Editing a nanobody against an anti-sigma factor antagonist

The target is an anti-sigma factor antagonist from an unclassified Spirochaetota bacterium, or possibly one domain of that protein. Its binding site spans helices and neighbouring loops, with hydrophobic side chains lying alongside polar and charged ones.

Target sequence: MDITISNQTDDMAIVSISGKFTIEDVHPFKDKTGPLIKDTMKTILMNLGEMEYIDSSGIGALILLTNSSKNLNIDLIIYNIQKEIMNVFKIAYLDKFFHIVPAAELKKAFPDIHL

The binder is a 117-residue nanobody that starts as: QVQLQESGGGLVQPGGSLRLSCAASGSIPFGEIIGWYRQAPGKQREPVAISDSRTSTIYAEPVKGRFTISRDNAQNKVYLQMNSLKPEDTAVYYCWLMPIDPGLSSWGQGTQVTVSS

Here is the predicted structure of the unmutated complex.
Amino acid sequence: MDITISNQTDDMAIVSISGKFTIEDVHPFKDKTGPLIKDTMKTILMNLGEMEYIDSSGIGALILLTNSSKNLNIDLIIYNIQKEIMNVFKIAYLDKFFHIVPAAELKKAFPDIHL
Amino acid sequence: QVQLQESGGGLVQPGGSLRLSCAASGSIPFGEIIGWYRQAPGKQREPVAISDSRTSTIYAEPVKGRFTISRDNAQNKVYLQMNSLKPEDTAVYYCWLMPIDPGLSSWGQGTQVTVSS
């Protein structure tokens, strides 16, 4: 798994995940994303377009980050999620828990950001 | 897929307590994520408590401080301790397990909890 943070400002960041998000990747993911959970942060955009696979450990890490974000009123927005992964989320009602937005709508909200 | 059966539901007065139990069966042990969900009449099923032993336990806001999820891996059981129950907690409660492969997640059949004077 590769994690890239881009467009980072005091109130915004893009987190991009590529490859397979499994148990080996949970600690690196927390280390990379943890510093973003701060009082000045308003929006975290999570690009999952190149994430090919996620297991229950990866899903648990996403749930934790989402909850931490809500506690500080940070809008964590997931986009580009692949259909097979979205179907897993829907079966477990996790699509009701995550804020998932189509990339086209997100581009309208953030026109100056490479998505 | 792991088969799940809830028990411990029933009728209880406001302020009372119940302990829900979920027995897992079959050849596959508990998954990496466990959860309890509930569905009140006319509403969508919603998460109540979700636990990942490696990351944390998350509770829905209305139940924080009153409900506790736990597991007994030796007996393949998951529990939900429900204290200070309110009429708003009335619902069918479902056990849910996600093993390492999330496509193999399983739901229980549900147990009714009714909080009424």

Every structure and binding effect described here comes from computation, not measurement. Residues are numbered sequentially along each chain, without an antibody numbering scheme. Each mutant is built from the best design so far, called the parent, and compared with it.

1. G31H puts histidine in the binder's CDR1 loop, replacing a glycine with no stable target contact. Would it hurt the binder's grip? Prediction: No, binding should hold steady. The histidine finds no lasting partner either, which probably explains the indifference, and the starting design remains the parent.

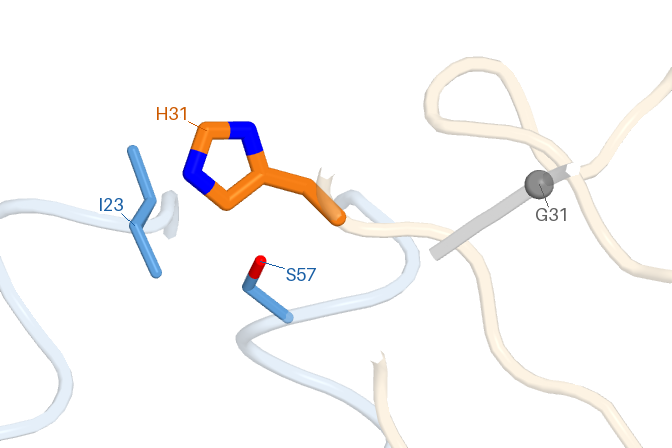
G31H near target I23 and S57, with the old binder overlaid on the new pose, the old residue in gray, the new in orange and the target's in blue. Dashes in these pictures mark polar contacts in a single prediction; only those that persist from model to model count as bonds in the text.

2. I58A shortens a CDR2 isoleucine resting against target I63 and N67, while P102G removes a CDR3 proline touching target D55, I59 and V88. Where does this mutant land relative to the parent? Prediction: Below it. No reliable pose emerges. Both edits remove nonpolar contact surface, a plausible cost, but their effects cannot be separated here.

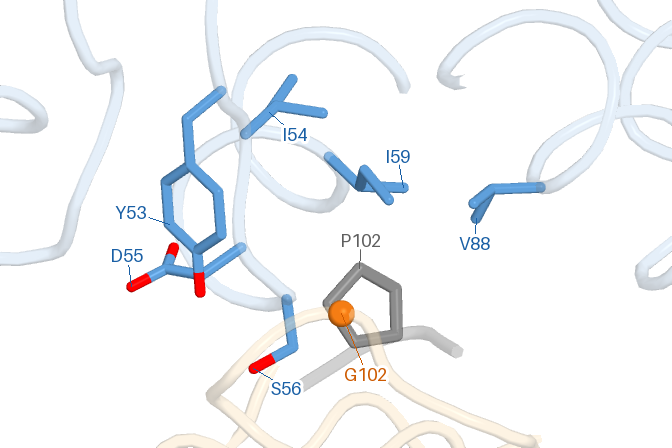
P102G with target D55, I59 and V88.

3. P102F swaps that same proline, seated against target D55, I59 and V88, for phenylalanine. Where does it stand in terms of binding? Prediction: Behind the parent. Its placement on the target is uncertain. Hydrophobicity alone seems insufficient here, and proline's compact shape or its restraint on the backbone may matter more.

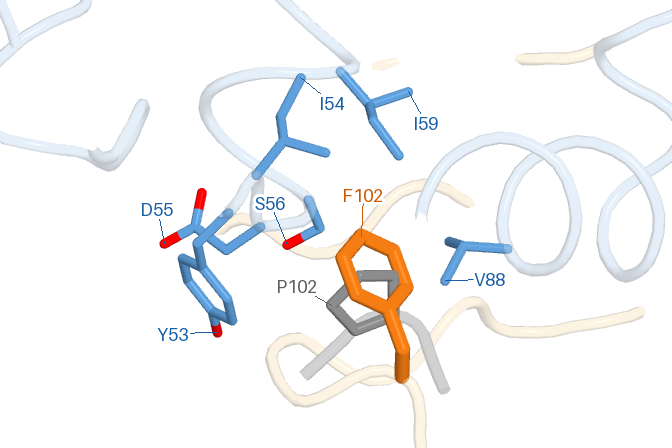
P102F beside target D55, S56, I59 and V88.

4. I58A again trims the side chain touching target I63 and N67, now with D101P, which replaces a CDR3 aspartate that grazes target Y53. Does the pair improve binding, or is it a liability? Prediction: It's a serious liability. There is no dependable pose to inspect. A second consecutive proline could distort CDR3, though either edit may contribute.

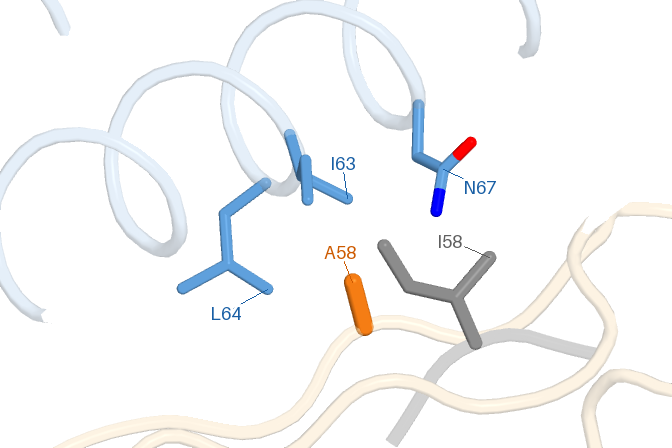
I58A with target I63, L64 and N67.

5. M98L and I100D both alter CDR3. The methionine lies against target S56 and I59, while the isoleucine touches target D55 and shares a backbone hydrogen bond with target S56. Would these edits hurt the binder's grip? Prediction: Yes, they should weaken binding. Leucine keeps methionine's partners, and aspartate hydrogen-bonds to target S56 but no longer packs against D55. Bringing two negative charges together may be the problem, although leucine could share the blame.

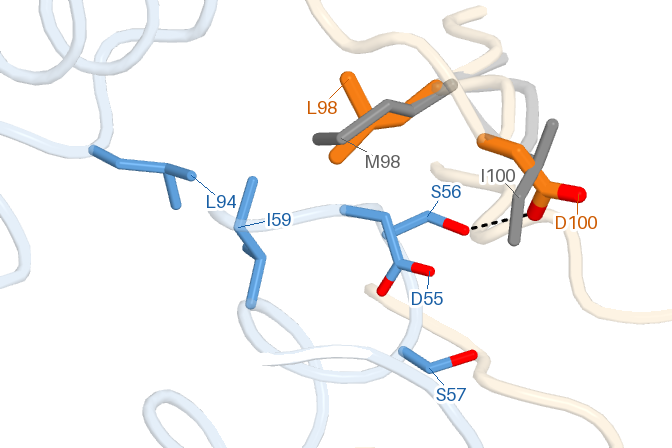
I100D and M98L with target D55, S56 and I59.

6. T55Y replaces a CDR2 threonine that touches target K30. Where does it land relative to the parent? Prediction: On par. The tyrosine meets target V26 instead, apparently trading one contact for another of similar worth.

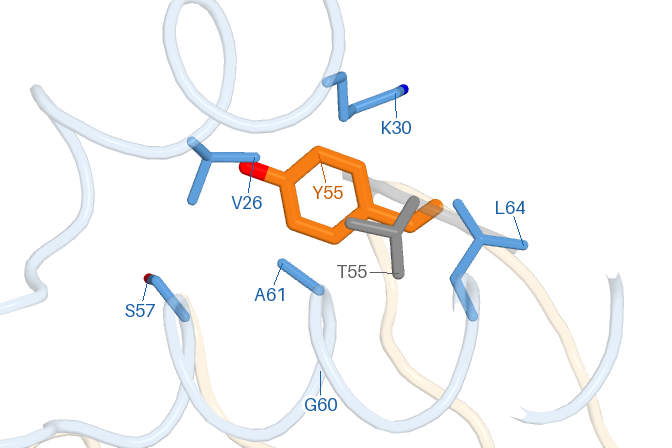
T55Y near target V26 and K30.

7. D101M puts methionine in place of the aspartate that brushes target Y53. How does its binding compare with the parent's? Prediction: Far behind. The complex has no clear pose, and so faint an original contact does not explain the drop. The aspartate may support CDR3's shape, which would also fit the mutant containing D101P.

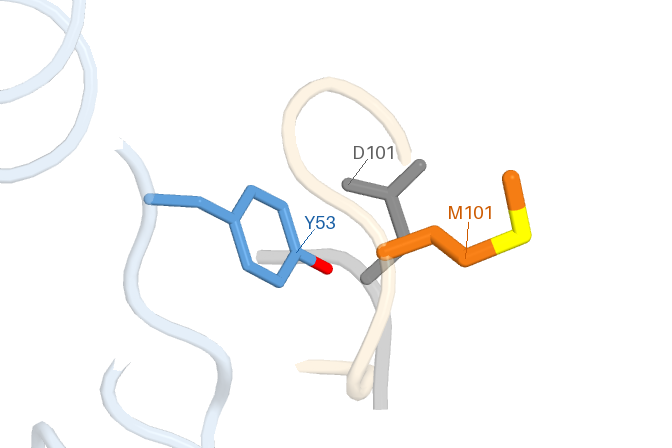
D101M overlaid on the earlier design's pose, beside target Y53.

8. I58A cuts back the isoleucine on target I63 and N67, and I100R replaces the one touching target D55 and bonded to the backbone of target S56. Do they improve binding, or are they a liability? Prediction: Neither; the pair is neutral and is not kept. Arginine forms a salt bridge with target D55 and retains the backbone bond. Alanine keeps only target N67, while binder I50 picks up target I63. Gains and losses may cancel, or both edits may matter little.

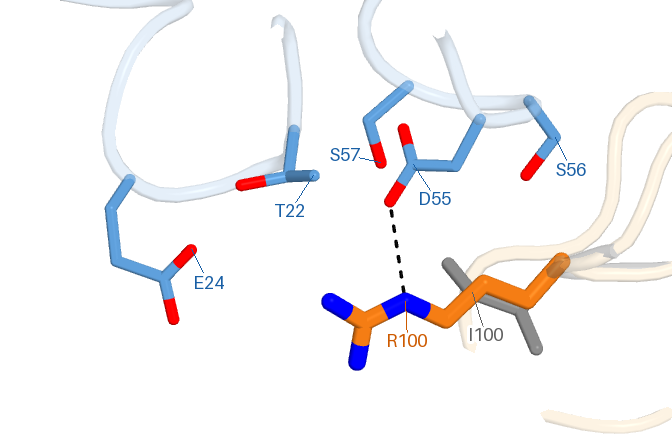
I100R with target E24, D55 and S56.

9. R54G removes a CDR2 arginine that leans on target I23 and hydrogen-bonds to target S57. Would that loosen the binder's grip? Prediction: No, binding should stay about the same. Glycine makes no lasting contact, while binder S56 now reaches target L64. The arginine's interactions appear dispensable or easily offset.

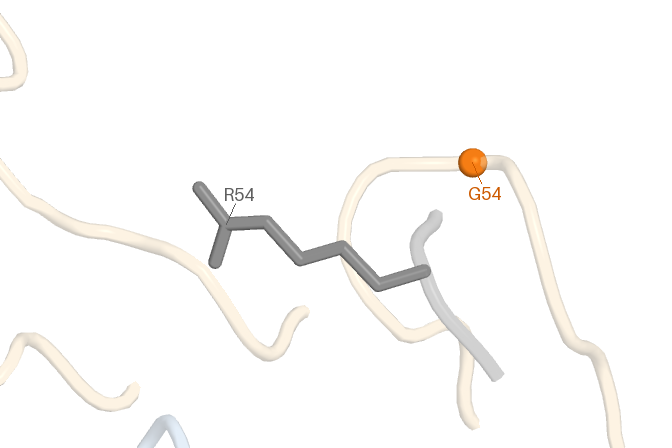
R54G, with the old binder overlaid on the new pose and no target residue close enough to draw.

10. I33S puts serine where a CDR1 isoleucine sits against target S56 and I59. Where does this mutant land? Prediction: Far below the parent. Its binding geometry is unresolved, but a small polar side chain is probably a poor substitute for covering the target's hydrophobic I59.

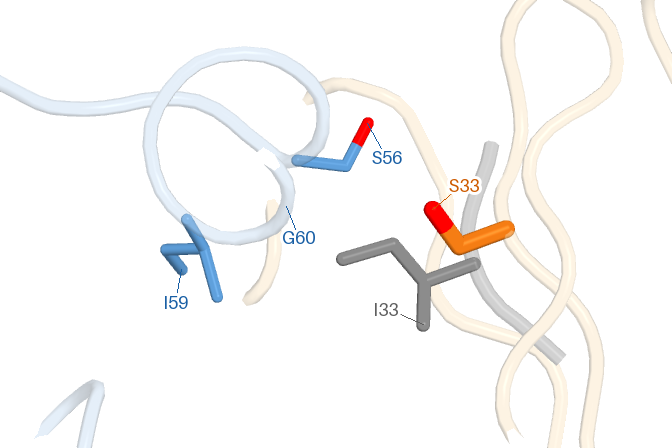
I33S with target S56, I59 and G60.

11. P102G, now alone, removes the proline ring from target D55, I59 and V88. Where does it stand on binding? Prediction: Far behind the parent. Again there is no trustworthy pose. With both flexible glycine and bulky phenylalanine faring worse, proline likely supplies a useful combination of fit and rigidity.

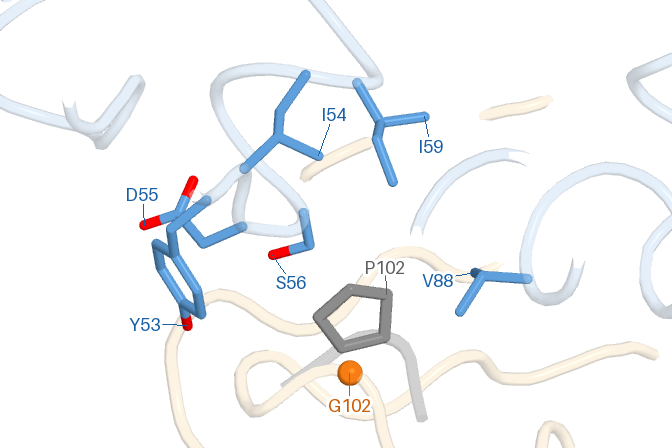
P102G beside target Y53, D55, I59 and V88.

12. D52V replaces a CDR2 aspartate that only skims target S56, S57 and G60. Does it improve binding, or is it a liability? Prediction: It improves binding, and this mutant becomes the parent. Valine settles against target G60, I63 and L64. Binder S56 and I58 also gain contact with target L64, while binder R54 leaves target I23. Lacking a side chain, the target's glycine leaves room beside two hydrophobic residues, a setting that probably suits valine better than a charge that prefers water.

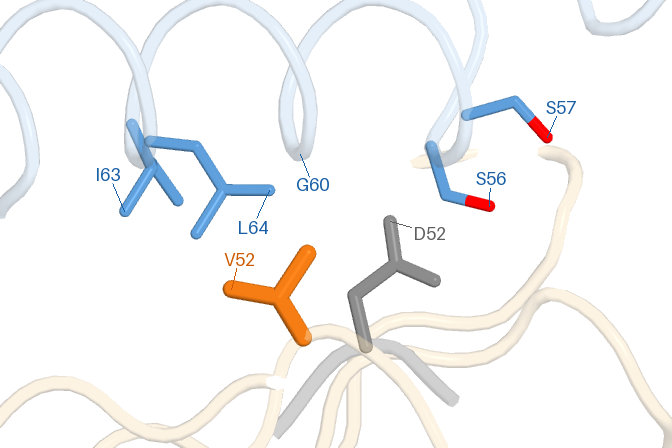
D52V with target G60, I63 and L64.

13. V52Y enlarges the valine on target G60, I63 and L64, and M98H replaces the methionine on target S56 and I59. Would they hurt the binder's grip? Prediction: Yes, they should weaken it greatly. No pose can be assigned with confidence. Tyrosine may crowd the helix, or histidine may be too polar for target I59, but neither edit is tested alone.

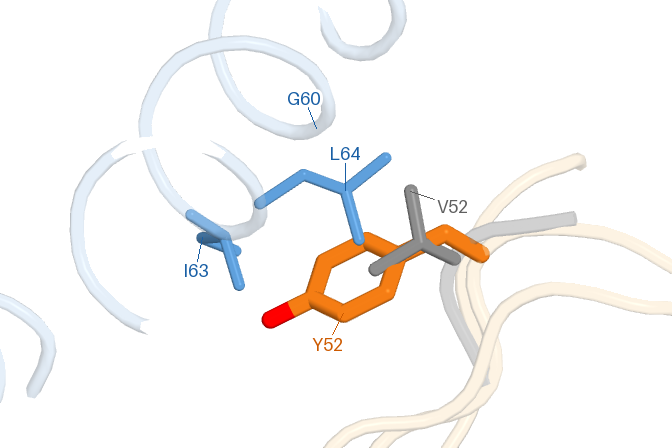
V52Y overlaid on the earlier design's pose, with target G60, I63 and L64.

14. S56E changes the binder's own S56, which touches target L64. Alongside it, I100H replaces the isoleucine that meets target D55 and the backbone of target S56. Where does the pair land relative to the parent? Prediction: Above it, so both edits join D52V in the new parent. Glutamate keeps target L64 and adds a salt bridge to target K30, while histidine preserves the backbone bond. Binder G31 loses a backbone hydrogen bond to target S56, and binder I58 leaves target L64. The charge pairing is a plausible source of the gain, but the edits are not tested separately.

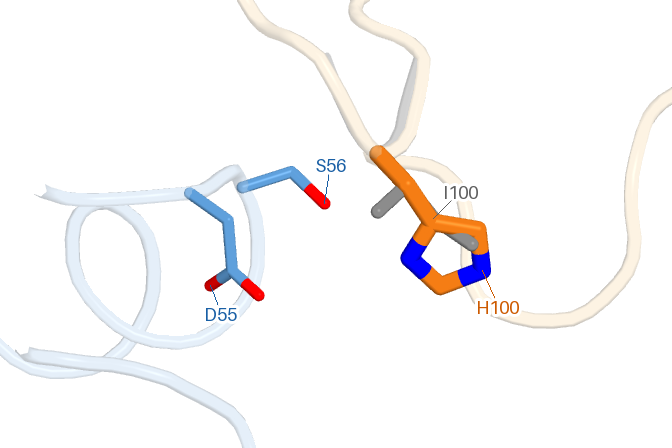
I100H with target D55 and S56.

15. I50V shortens a CDR2 isoleucine that has no consistent target contact. Where does it stand in terms of binding? Prediction: Behind the parent. Valine has no steady partner either, but other contacts shift. Binder V52 loses target I63, binder I58 trades target F97 for L64, and binder Q44 meets target K96. The isoleucine may help indirectly by bracing its neighbours.

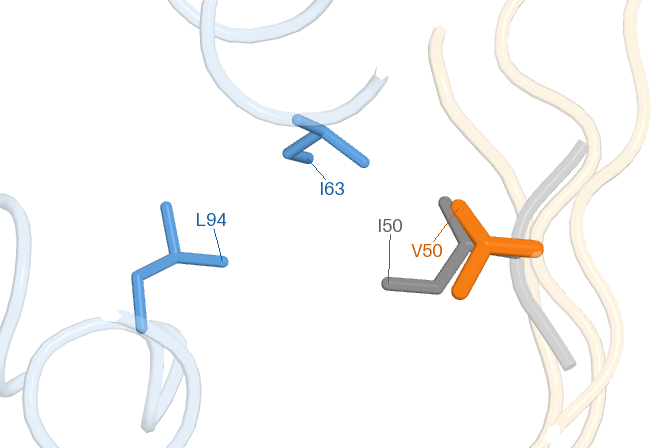
I50V near target I63 and L94.

16. E56M replaces the glutamate that pairs with target K30 and rests on target L64. Is it an improvement or a liability? Prediction: It's a major liability for binding. Methionine touches target L64 and N67 but cannot form the salt bridge. This single edit suggests that the charge is worth more here than extra nonpolar surface.

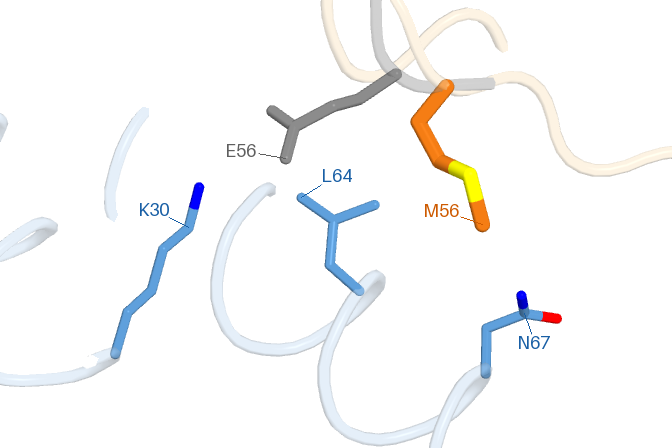
E56M with target K30, L64 and N67.

17. I33N replaces the isoleucine touching target S56 in this parent, and I58L reshapes the one against target I63, N67 and F97. Would they hurt the binder's grip? Prediction: Yes, binding should weaken. Asparagine hydrogen-bonds to the backbone of target S56, and binder G31 and W107 gain hydrogen bonds too. However, leucine swaps target F97 for L64, and binder V52 loses target I63. The added bonds apparently fail to repay the altered packing, though each edit's share is unknown.

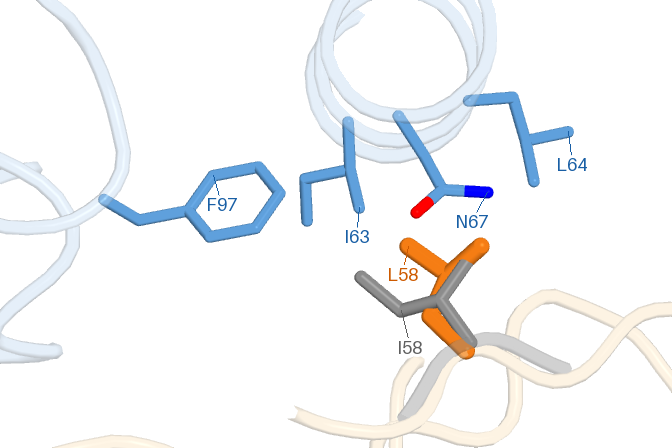
I58L with target I63, L64, N67 and F97.

18. S105Q lengthens a CDR3 serine that has no stable contact with the target. Where does it land relative to the parent? Prediction: Above it, and the edit is kept. Glutamine hydrogen-bonds to the backbone of target V88 and lies against target I91 and A92. Binder W107 gains a hydrogen bond to the backbone of target I91, and binder G31 regains its bond to target S56. The longer side chain likely spans a gap that serine cannot.

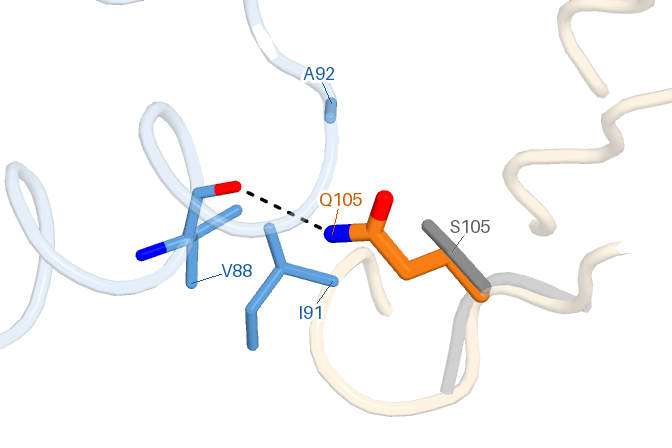
S105Q with target V88, I91 and A92.

The best design overall carries D52V, S56E, I100H and S105Q. It is predicted to bind far better than the starting nanobody, and its interface is modelled with confidence.

Final sequence: QVQLQESGGGLVQPGGSLRLSCAASGSIPFGEIIGWYRQAPGKQREPVAISVSRTETIYAEPVKGRFTISRDNAQNKVYLQMNSLKPEDTAVYYCWLMPHDPGLQSWGQGTQVTVSS

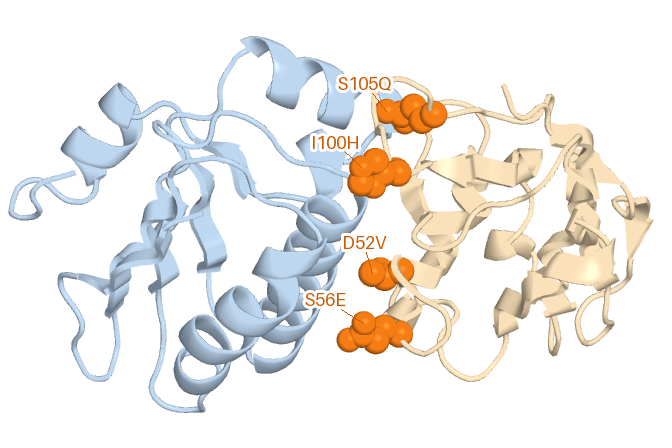
The final complex, with the target in pale blue, the binder in pale orange and side chains that differ from the start as orange spheres.

What does this target want from a binder? Along the helix bearing target I59, G60, I63 and L64, the predictions favor moderately sized hydrophobic side chains: binder I33, V52, I58 and M98, with I50 as likely support. Nearby, they favor glutamate at binder position 56 to meet target K30.

In CDR3, they favor keeping D101 and P102, preserving the backbone bond from position 100 to target S56, and reaching target V88, I91 and A92 with glutamine at 105. Binder Y37, R45, W96 and W107 together cover target A92 and Y93, although no mutant tests them.

The predictions argue against serine at binder position 33, shortening I50, swapping E56 for methionine, and disturbing D101 or P102. Paired edits also cast doubt on a bulky ring at 52, histidine at 98 and a negative charge at 100, beside target D55.